Antibody Fv variants against the Winkia UPF0102 protein HMPREF9240_00860

The starting design is an antibody Fv that sits across the end of a helix and the neighbouring strands of its target, the UPF0102 protein HMPREF9240_00860 from Winkia. All structures here are computed models, and the binding outcomes drawn from them are predictions, not measurements.

Target: MSGEIGNAGESLACKVLTDAGLVILERNWRAGHLEADIVAFDPAAGTTVICEVKTRRSRVAGAPVEAVDHKKMVHLRALASEWIRRHGPTLMRIDVVGIDCVIPPRVTYIRGVQ

Starting design: VH: QVQLQESGPGLVKPSETLSLTCTVSGFSVGSYHWHWVRQAPGKGLEWLGVIRFDGDTDYNTPFTSRLTISVDTSKNQFSLKLSSVTAADTAVYYCARAQHHFFDHWGQGTLVTVSS VL: EIVLTQSPDFQSVTPKEKVTITCRASQSKSRIAHWYQQKPDQSPKLLIKHTPQLMSGIPSRFSGSGSGTDFTLTINSLEAEDAATYYCQQSTDDSVTFGQGTKLEIK

Co-folded model of the target and the binder:
Amino acid sequence: MSGEIGNAGESLACKVLTDAGLVILERNWRAGHLEADIVAFDPAAGTTVICEVKTRRSRVAGAPVEAVDHKKMVHLRALASEWIRRHGPTLMRIDVVGIDCVIPPRVTYIRGVQ
Amino acid sequence: QVQLQESGPGLVKPSETLSLTCTVSGFSVGSYHWHWVRQAPGKGLEWLGVIRFDGDTDYNTPFTSRLTISVDTSKNQFSLKLSSVTAADTAVYYCARAQHHFFDHWGQGTLVTVSS
Amino acid sequence: EIVLTQSPDFQSVTPKEKVTITCRASQSKSRIAHWYQQKPDQSPKLLIKHTPQLMSGIPSRFSGSGSGTDFTLTINSLEAEDAATYYCQQSTDDSVTFGQGTKLEIK
Repeated sequence: MSGEIGNAGESLACKVLTDAGLVILERNWRAGHLEADIVAFDPAAGTTVICEVKTRRSRVAGAPVEAVDHKKMVHLRALASEWIRRHGPTLMRIDVVGIDCVIPPRVTYIRGVQ
Repeated sequence: QVQLQESGPGLVKPSETLSLTCTVSGFSVGSYHWHWVRQAPGKGLEWLGVIRFDGDTDYNTPFTSRLTISVDTSKNQFSLKLSSVTAADTAVYYCARAQHHFFDHWGQGTLVTVSS
Repeated sequence: EIVLTQSPDFQSVTPKEKVTITCRASQSKSRIAHWYQQKPDQSPKLLIKHTPQLMSGIPSRFSGSGSGTDFTLTINSLEAEDAATYYCQQSTDDSVTFGQGTKLEIK
């Protein structure tokens, strides 16, 4: 996606997370060659969240579930481990916000992808 | 539950090394990140540095050449050494535990005076 | 390097009044702030973490807000025991910065 669509998608994802009661800690957090789109804290669960933002041109029929492939999950878990190393012990969770680039944007928020 | 206690000499001569120890009780020193913060008389809080649970350290830029933070897990303590001190290093020194971006436990502080 | 600038440096206040302390970050690298209260001859005490989250045991007259580079600590009905110096704080992956402090005194 272009930088403008990606930036709008991340900003919308931040709003989705804050509307859900999370606190945004970092955006585009880098650890070596890896990058977390959003790092947030969920006070209700006492959990630090790495949130992956997936933005699509949404004209594709049947485009569905905000699945994260195995390789990406390995990267996200590595980011979670590095977060703990740098910031201290915390419960960690991985969430996904999927954004279809239609008007108005269609948003899917999935807590705790496995 | 966690308690932190600073100890060390209250008077240090100029050019010598200031050495302080923080004794941790109620939790293992190897399980958290530990910081030193100081406060000169009448002044604000100044962060000195951190030692992480893996032994990695980061120091505030003005102190990188003079500051060493270390840990002794057998005594459940962490320590500060600040070399080549001057009167500008006169301050109350605090040890503190960090939990995720904030300091939730502080020692009572110990005044160190640098004077001849 | 992030610099945190608090305002005001000092304020003399009357009990029951609303007090607002601001903290401005020189860069938008951290999106949250933490707030500490320090009474004379005491260690700092954490009041608020992660911008709005009040620590257990802290009176509800204290609140925190803000985003981007601007953060606010509010005391909605000042009490005499609130006379203290207040500090904001931010962290990066490898550093910690405090604001210069705001001293509140009772008229």

Numbering runs sequentially along each chain, not by an antibody scheme. Binder residues are marked VH or VL, and unmarked residues are the target's.

VH covers the helix end and the loop after it. VH His33 lies against Arg86, His87 and Gly88, VH Asp54 and VH Asp56 form salt bridges with Arg85, and VH His100 and VH His101 meet Trp83. VL covers the strands, with VL Ile32 on Leu25 and VL His50 on Leu25 and Phe41. This is the first baseline, and any design that improves on the baseline replaces it.

1. VH H100N with VL R31K comes out about level in the prediction. VH Asn100 gives up the ring's packing on Trp83 but still hydrogen-bonds to it, and adds bonds to Thr48 and the His87 backbone. The VL lysine avoids the arginine's close approach to the like-charged Arg27, but only grazes Ile24 and Leu25. Gains and losses may cancel, and the baseline stays.

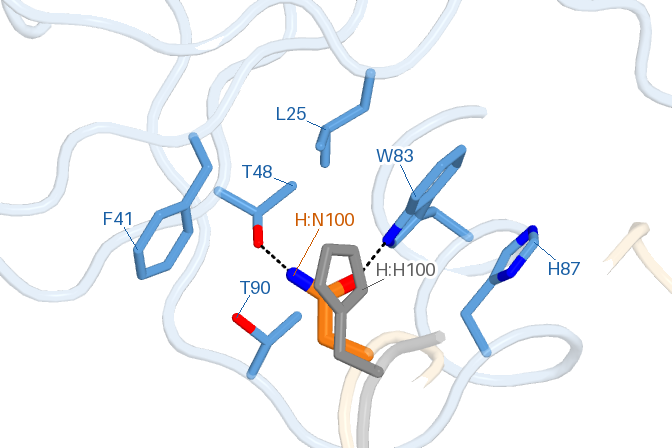
VH H100N, with the old side chain gray, the new one orange, and target residues including Thr48, Trp83 and His87 blue. Dashes in these pictures mark polar contacts in a single prediction; the discussion ignores those that don't recur across predictions.

2. For VH D56Y with VL K29R, the predicted effect is negative. VH Asp56 pairs with Arg85 in the baseline, while VL Lys29 only brushes Glu26. The variant cannot be placed reliably on the target, so its contacts offer no explanation. Neither change is kept.

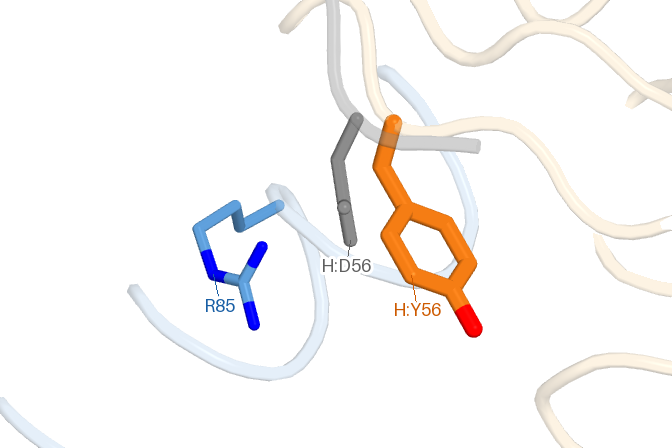
VH D56Y beside target Arg85.

3. VH S31W with VL D93L falls behind in the prediction and is dropped. VH Ser31 hardly reaches Pro89, but VL Asp93 hydrogen-bonds to Trp29 and His87 and forms a salt bridge with Arg86. Leucine can supply none of those polar interactions. That is a plausible cost, though the model gives no dependable pose and the tryptophan may contribute.

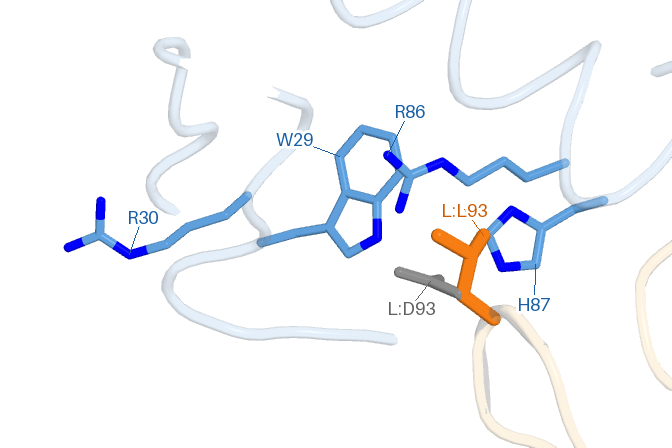
VL D93L laid onto the baseline's pose, with target Trp29, Arg86 and His87.

4. VH A98Y with VL I32V comes out far ahead in the prediction. VH Ala98 has no lasting target contact, whereas tyrosine reaches His87, lying against it and hydrogen-bonding to it. The smaller VL valine still rests on Leu25. Elsewhere, VH Asp56 and VH Asp58 gain salt bridges to Arg86, and VL Arg31 bonds to Leu25 backbone to backbone. The tyrosine looks the likelier cause, but this design does not separate the two. Both enter the baseline.

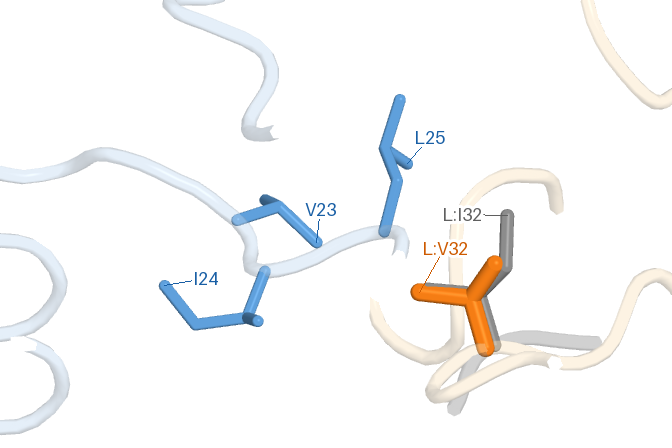
VL I32V beside target Val23, Ile24 and Leu25.

5. VH H100N, now alone, has a positive predicted effect and is carried forward. In this baseline VH His100 leans on Thr90 and shares a backbone hydrogen bond with His87. Asparagine keeps that bond and adds others to Thr48 and Trp83, while VH His101 picks up Glu26. The compact amide seems to suit these polar partners. The level result in design 1 may reflect either the accompanying VL change or the different background.

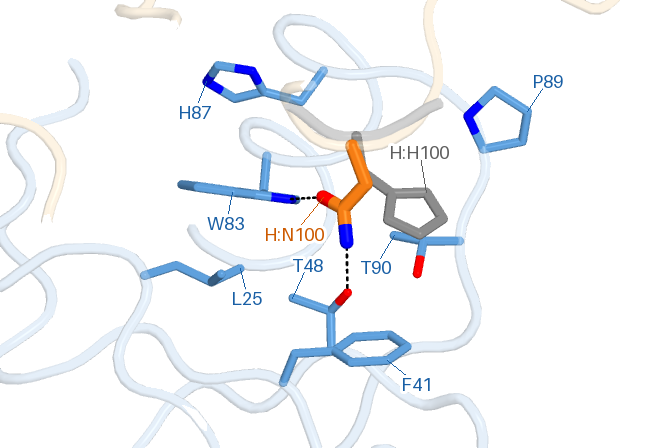
VH H100N among target Thr48, Trp83, His87 and Thr90.

6. VH Y98Q puts the design far behind in the prediction. Glutamine still touches His87 and bonds to its backbone, so simply reaching that residue is apparently not enough. VH Phe53 shifts from Gly88 and Pro89 to Arg85, and VH His101 loses its bond to Glu26, while new bonds form to the helix backbone. The broad, rigid tyrosine ring probably helps seat the neighbouring loops, and it stays.

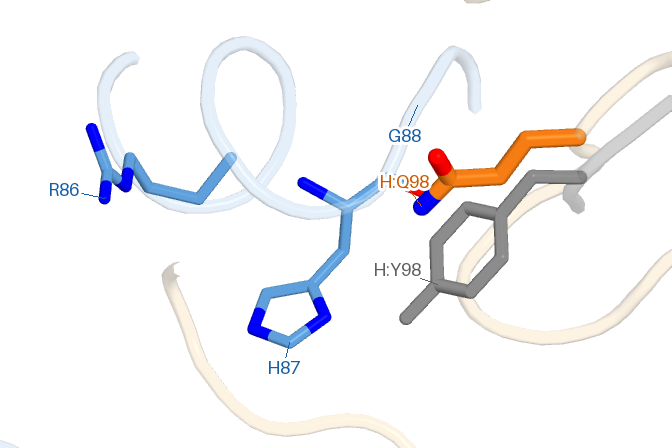
VH Y98Q with target Arg86, His87 and Gly88.

7. The predicted effect of VL D94L is negative. The aspartate only skims Arg86, and leucine finds no consistent partner. So faint a contact explains little, although an acid near that arginine may offer longer-range attraction. The baseline is unchanged.

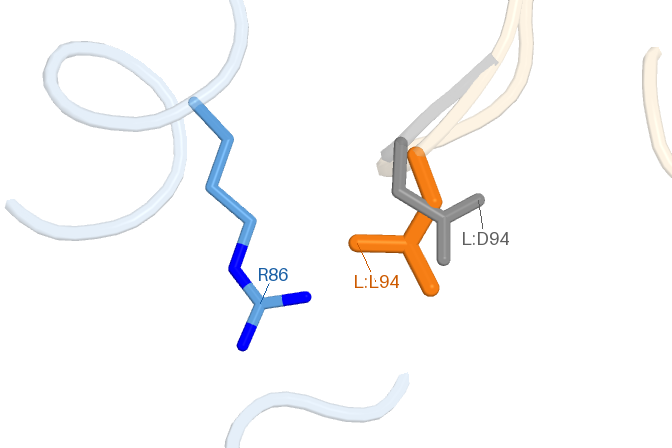
VL D94L near target Arg86.

8. With VH Q99L and VL Q53I, the design moves ahead in the prediction. The VH glutamine's hydrogen bond to the Pro89 backbone is lost, leaving leucine in light contact with His87 and Pro89. In VL, glutamine rests on Pro43, whereas isoleucine covers Phe41 as well. Better burial of that nonpolar patch may outweigh the lost bond, though neither change is tested alone. Both join the baseline.

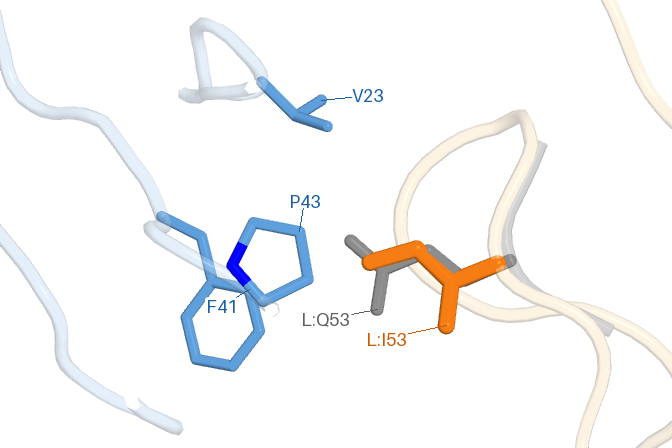
VL Q53I with target Val23, Phe41 and Pro43.

9. VH H33A with VL K49R comes out behind in the prediction. VH His33 bonds to the Arg85 backbone and spans Arg86, His87 and Gly88, whereas alanine scarcely reaches Arg86. VH Phe53 also loses its packing. The VL framework arginine settles onto Phe41, and VH Leu99 onto Gly88 and Pro89, but these gains seem not to make up for a looser fit at the helix end. The pair is set aside.

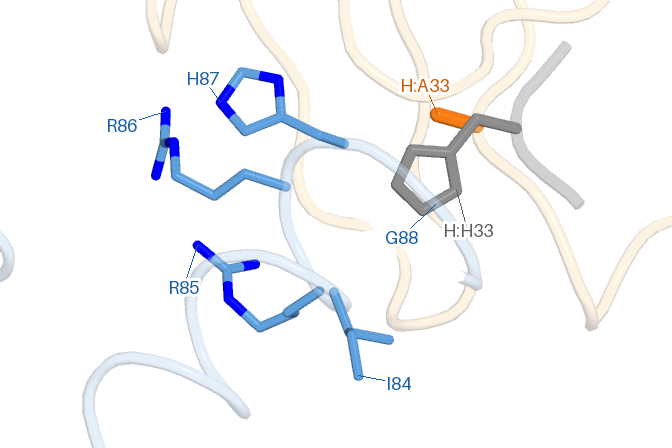
VH H33A beside target Arg85, Arg86, His87 and Gly88.

10. VH Y98G with VL H50L has a strongly negative predicted effect. The VL leucine covers Leu25 and Phe41, as histidine does. Glycine, however, leaves nothing in place of the tyrosine's hold on His87, and VH Phe53 and VH His101 let go of Gly88 and Glu26 respectively. The resemblance to design 6 points toward the VH change. Neither is retained.

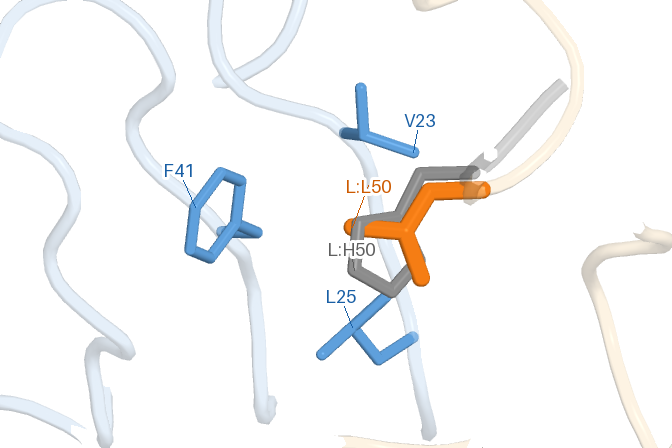
VL H50L with target Val23, Leu25 and Phe41.

11. VH Y32M with VH D56N leaves the prediction essentially unchanged, so the baseline stands. Methionine takes over the tyrosine's packing against Pro89. Asparagine loses the salt bridge to Arg85 and merely brushes Arg86, and the bridge from VH Asp54 disappears too. These charge pairs may be worth little overall, unless the methionine is compensating.

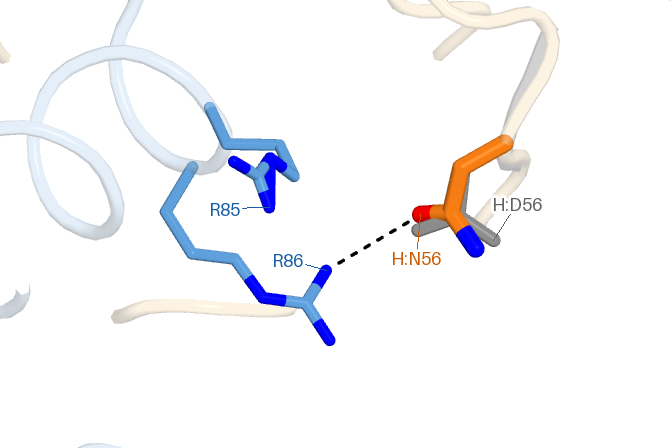
VH D56N near target Arg85 and Arg86.

12. VH F53R with VH Y98H ends up behind in the prediction and is not kept. VH Phe53 lies across Ile84, Gly88 and Pro89, a largely nonpolar surface that arginine hardly engages. Histidine, shorter than tyrosine, makes only glancing contact with His87. Either loss could account for the result.

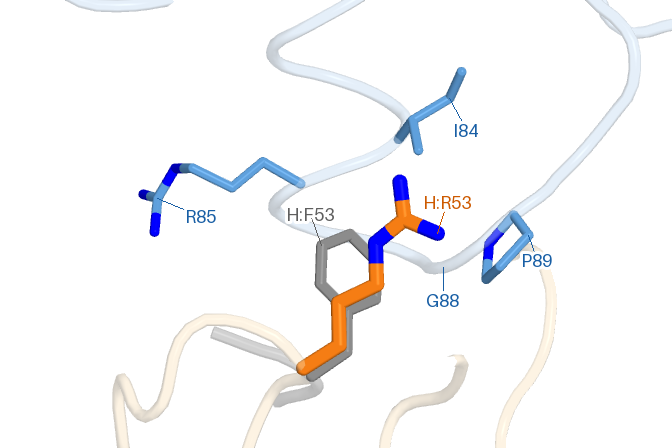
VH F53R with target Ile84, Gly88 and Pro89.

13. For VH H33D with VH R52W, the predicted effect is large and negative. In the baseline, VH His33 and VH Arg52 hydrogen-bond to the backbone of Arg85 and Arg86 respectively. An acid would be a poor partner for the carbonyls exposed at a helix end, and tryptophan might crowd them, but with no trustworthy pose this remains conjecture. Both changes are discarded.

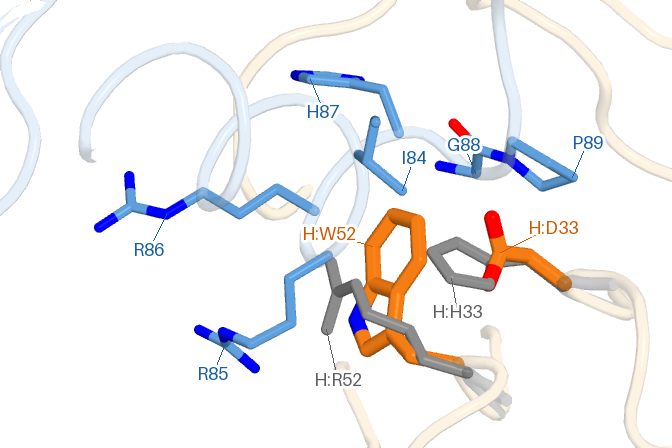
VH H33D and VH R52W laid onto the baseline's pose, with target Ile84 through Pro89.

14. VL V32A comes out behind in the prediction. Valine sits against Leu25, while alanine only grazes Val23, Ile24 and Leu25. Both VH His101 and VL Arg31 also lose contact with Glu26. Alanine is probably too small to support this side of the interface, and valine remains.

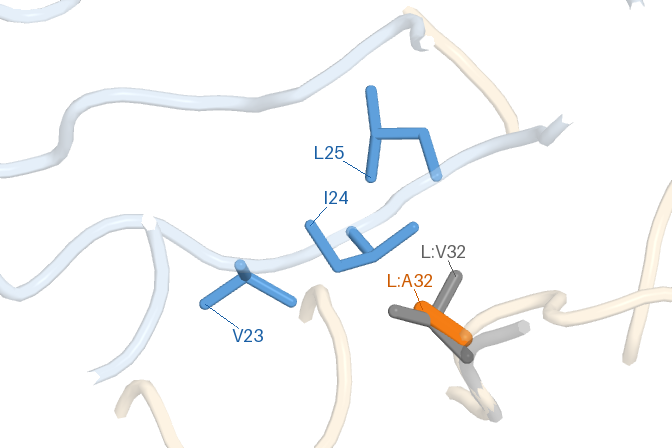
VL V32A beside target Val23, Ile24 and Leu25.

15. VH Y32T with VH Y98G lands far behind in the prediction. Threonine preserves the contact with Pro89, but glycine again leaves the tyrosine's place on His87 empty. VH His101 trades Glu26 for a bond to His87, and VH Phe53 comes off Gly88. As in design 10, the missing VH Tyr98 ring is the likely cause, and the baseline holds.

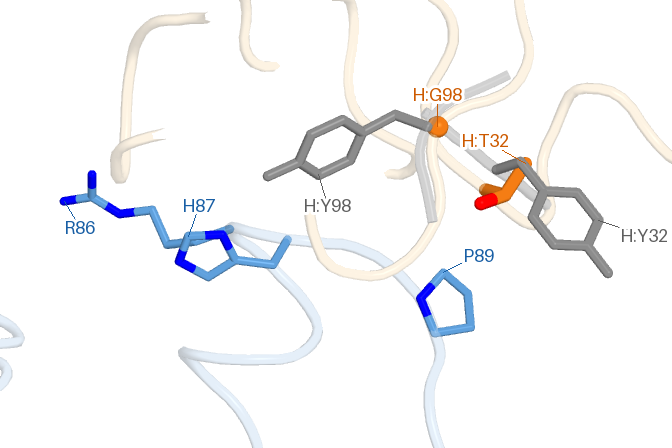
VH Y32T and VH Y98G with target Arg86, His87 and Pro89.

The best of the series is design 8, which carries VH A98Y, VH Q99L, VH H100N, VL I32V and VL Q53I. It comes out far ahead of the start in the prediction, and its interface is modelled with confidence.

Final design: VH: QVQLQESGPGLVKPSETLSLTCTVSGFSVGSYHWHWVRQAPGKGLEWLGVIRFDGDTDYNTPFTSRLTISVDTSKNQFSLKLSSVTAADTAVYYCARYLNHFFDHWGQGTLVTVSS VL: EIVLTQSPDFQSVTPKEKVTITCRASQSKSRVAHWYQQKPDQSPKLLIKHTPILMSGIPSRFSGSGSGTDFTLTINSLEAEDAATYYCQQSTDDSVTFGQGTKLEIK

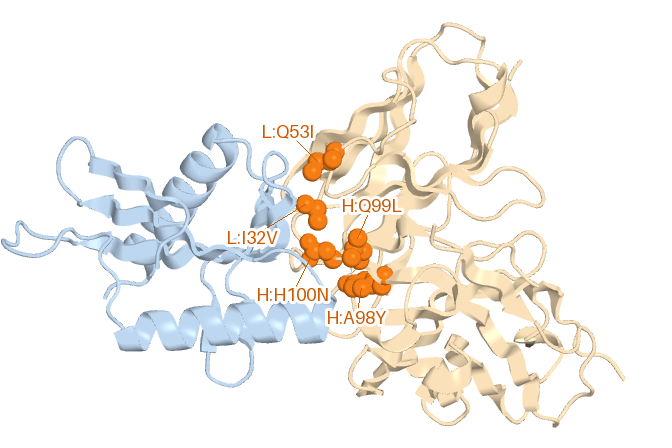
The whole final complex, with the target pale blue, the binder pale orange, and side chains that differ from the start as orange spheres.

Against this target, the predictions favor a binder that closes around His87. The clearest preference is for tyrosine at VH 98, offering both a ring and a hydrogen bond: every design that replaces it with glutamine, histidine or glycine falls behind. Nearby, the models favor a small amide at VH 100 for Thr48 and Trp83. Paired changes suggest, less firmly, keeping the hydrogen-bond donors VH His33 and VH Arg52 at the helix end, and the nonpolar VH Phe53 over Ile84, Gly88 and Pro89.

On the strand side, the predictions favor branched hydrophobic residues, with VL Val32 on Leu25 and probably VL Ile53 on Phe41 and Pro43. They argue against shrinking VL 32 to alanine, or putting leucine in place of the acid at VL 94 and perhaps VL 93. There appears to be more freedom at VH 32 and VH 56, where methionine and asparagine together leave predicted binding about the same.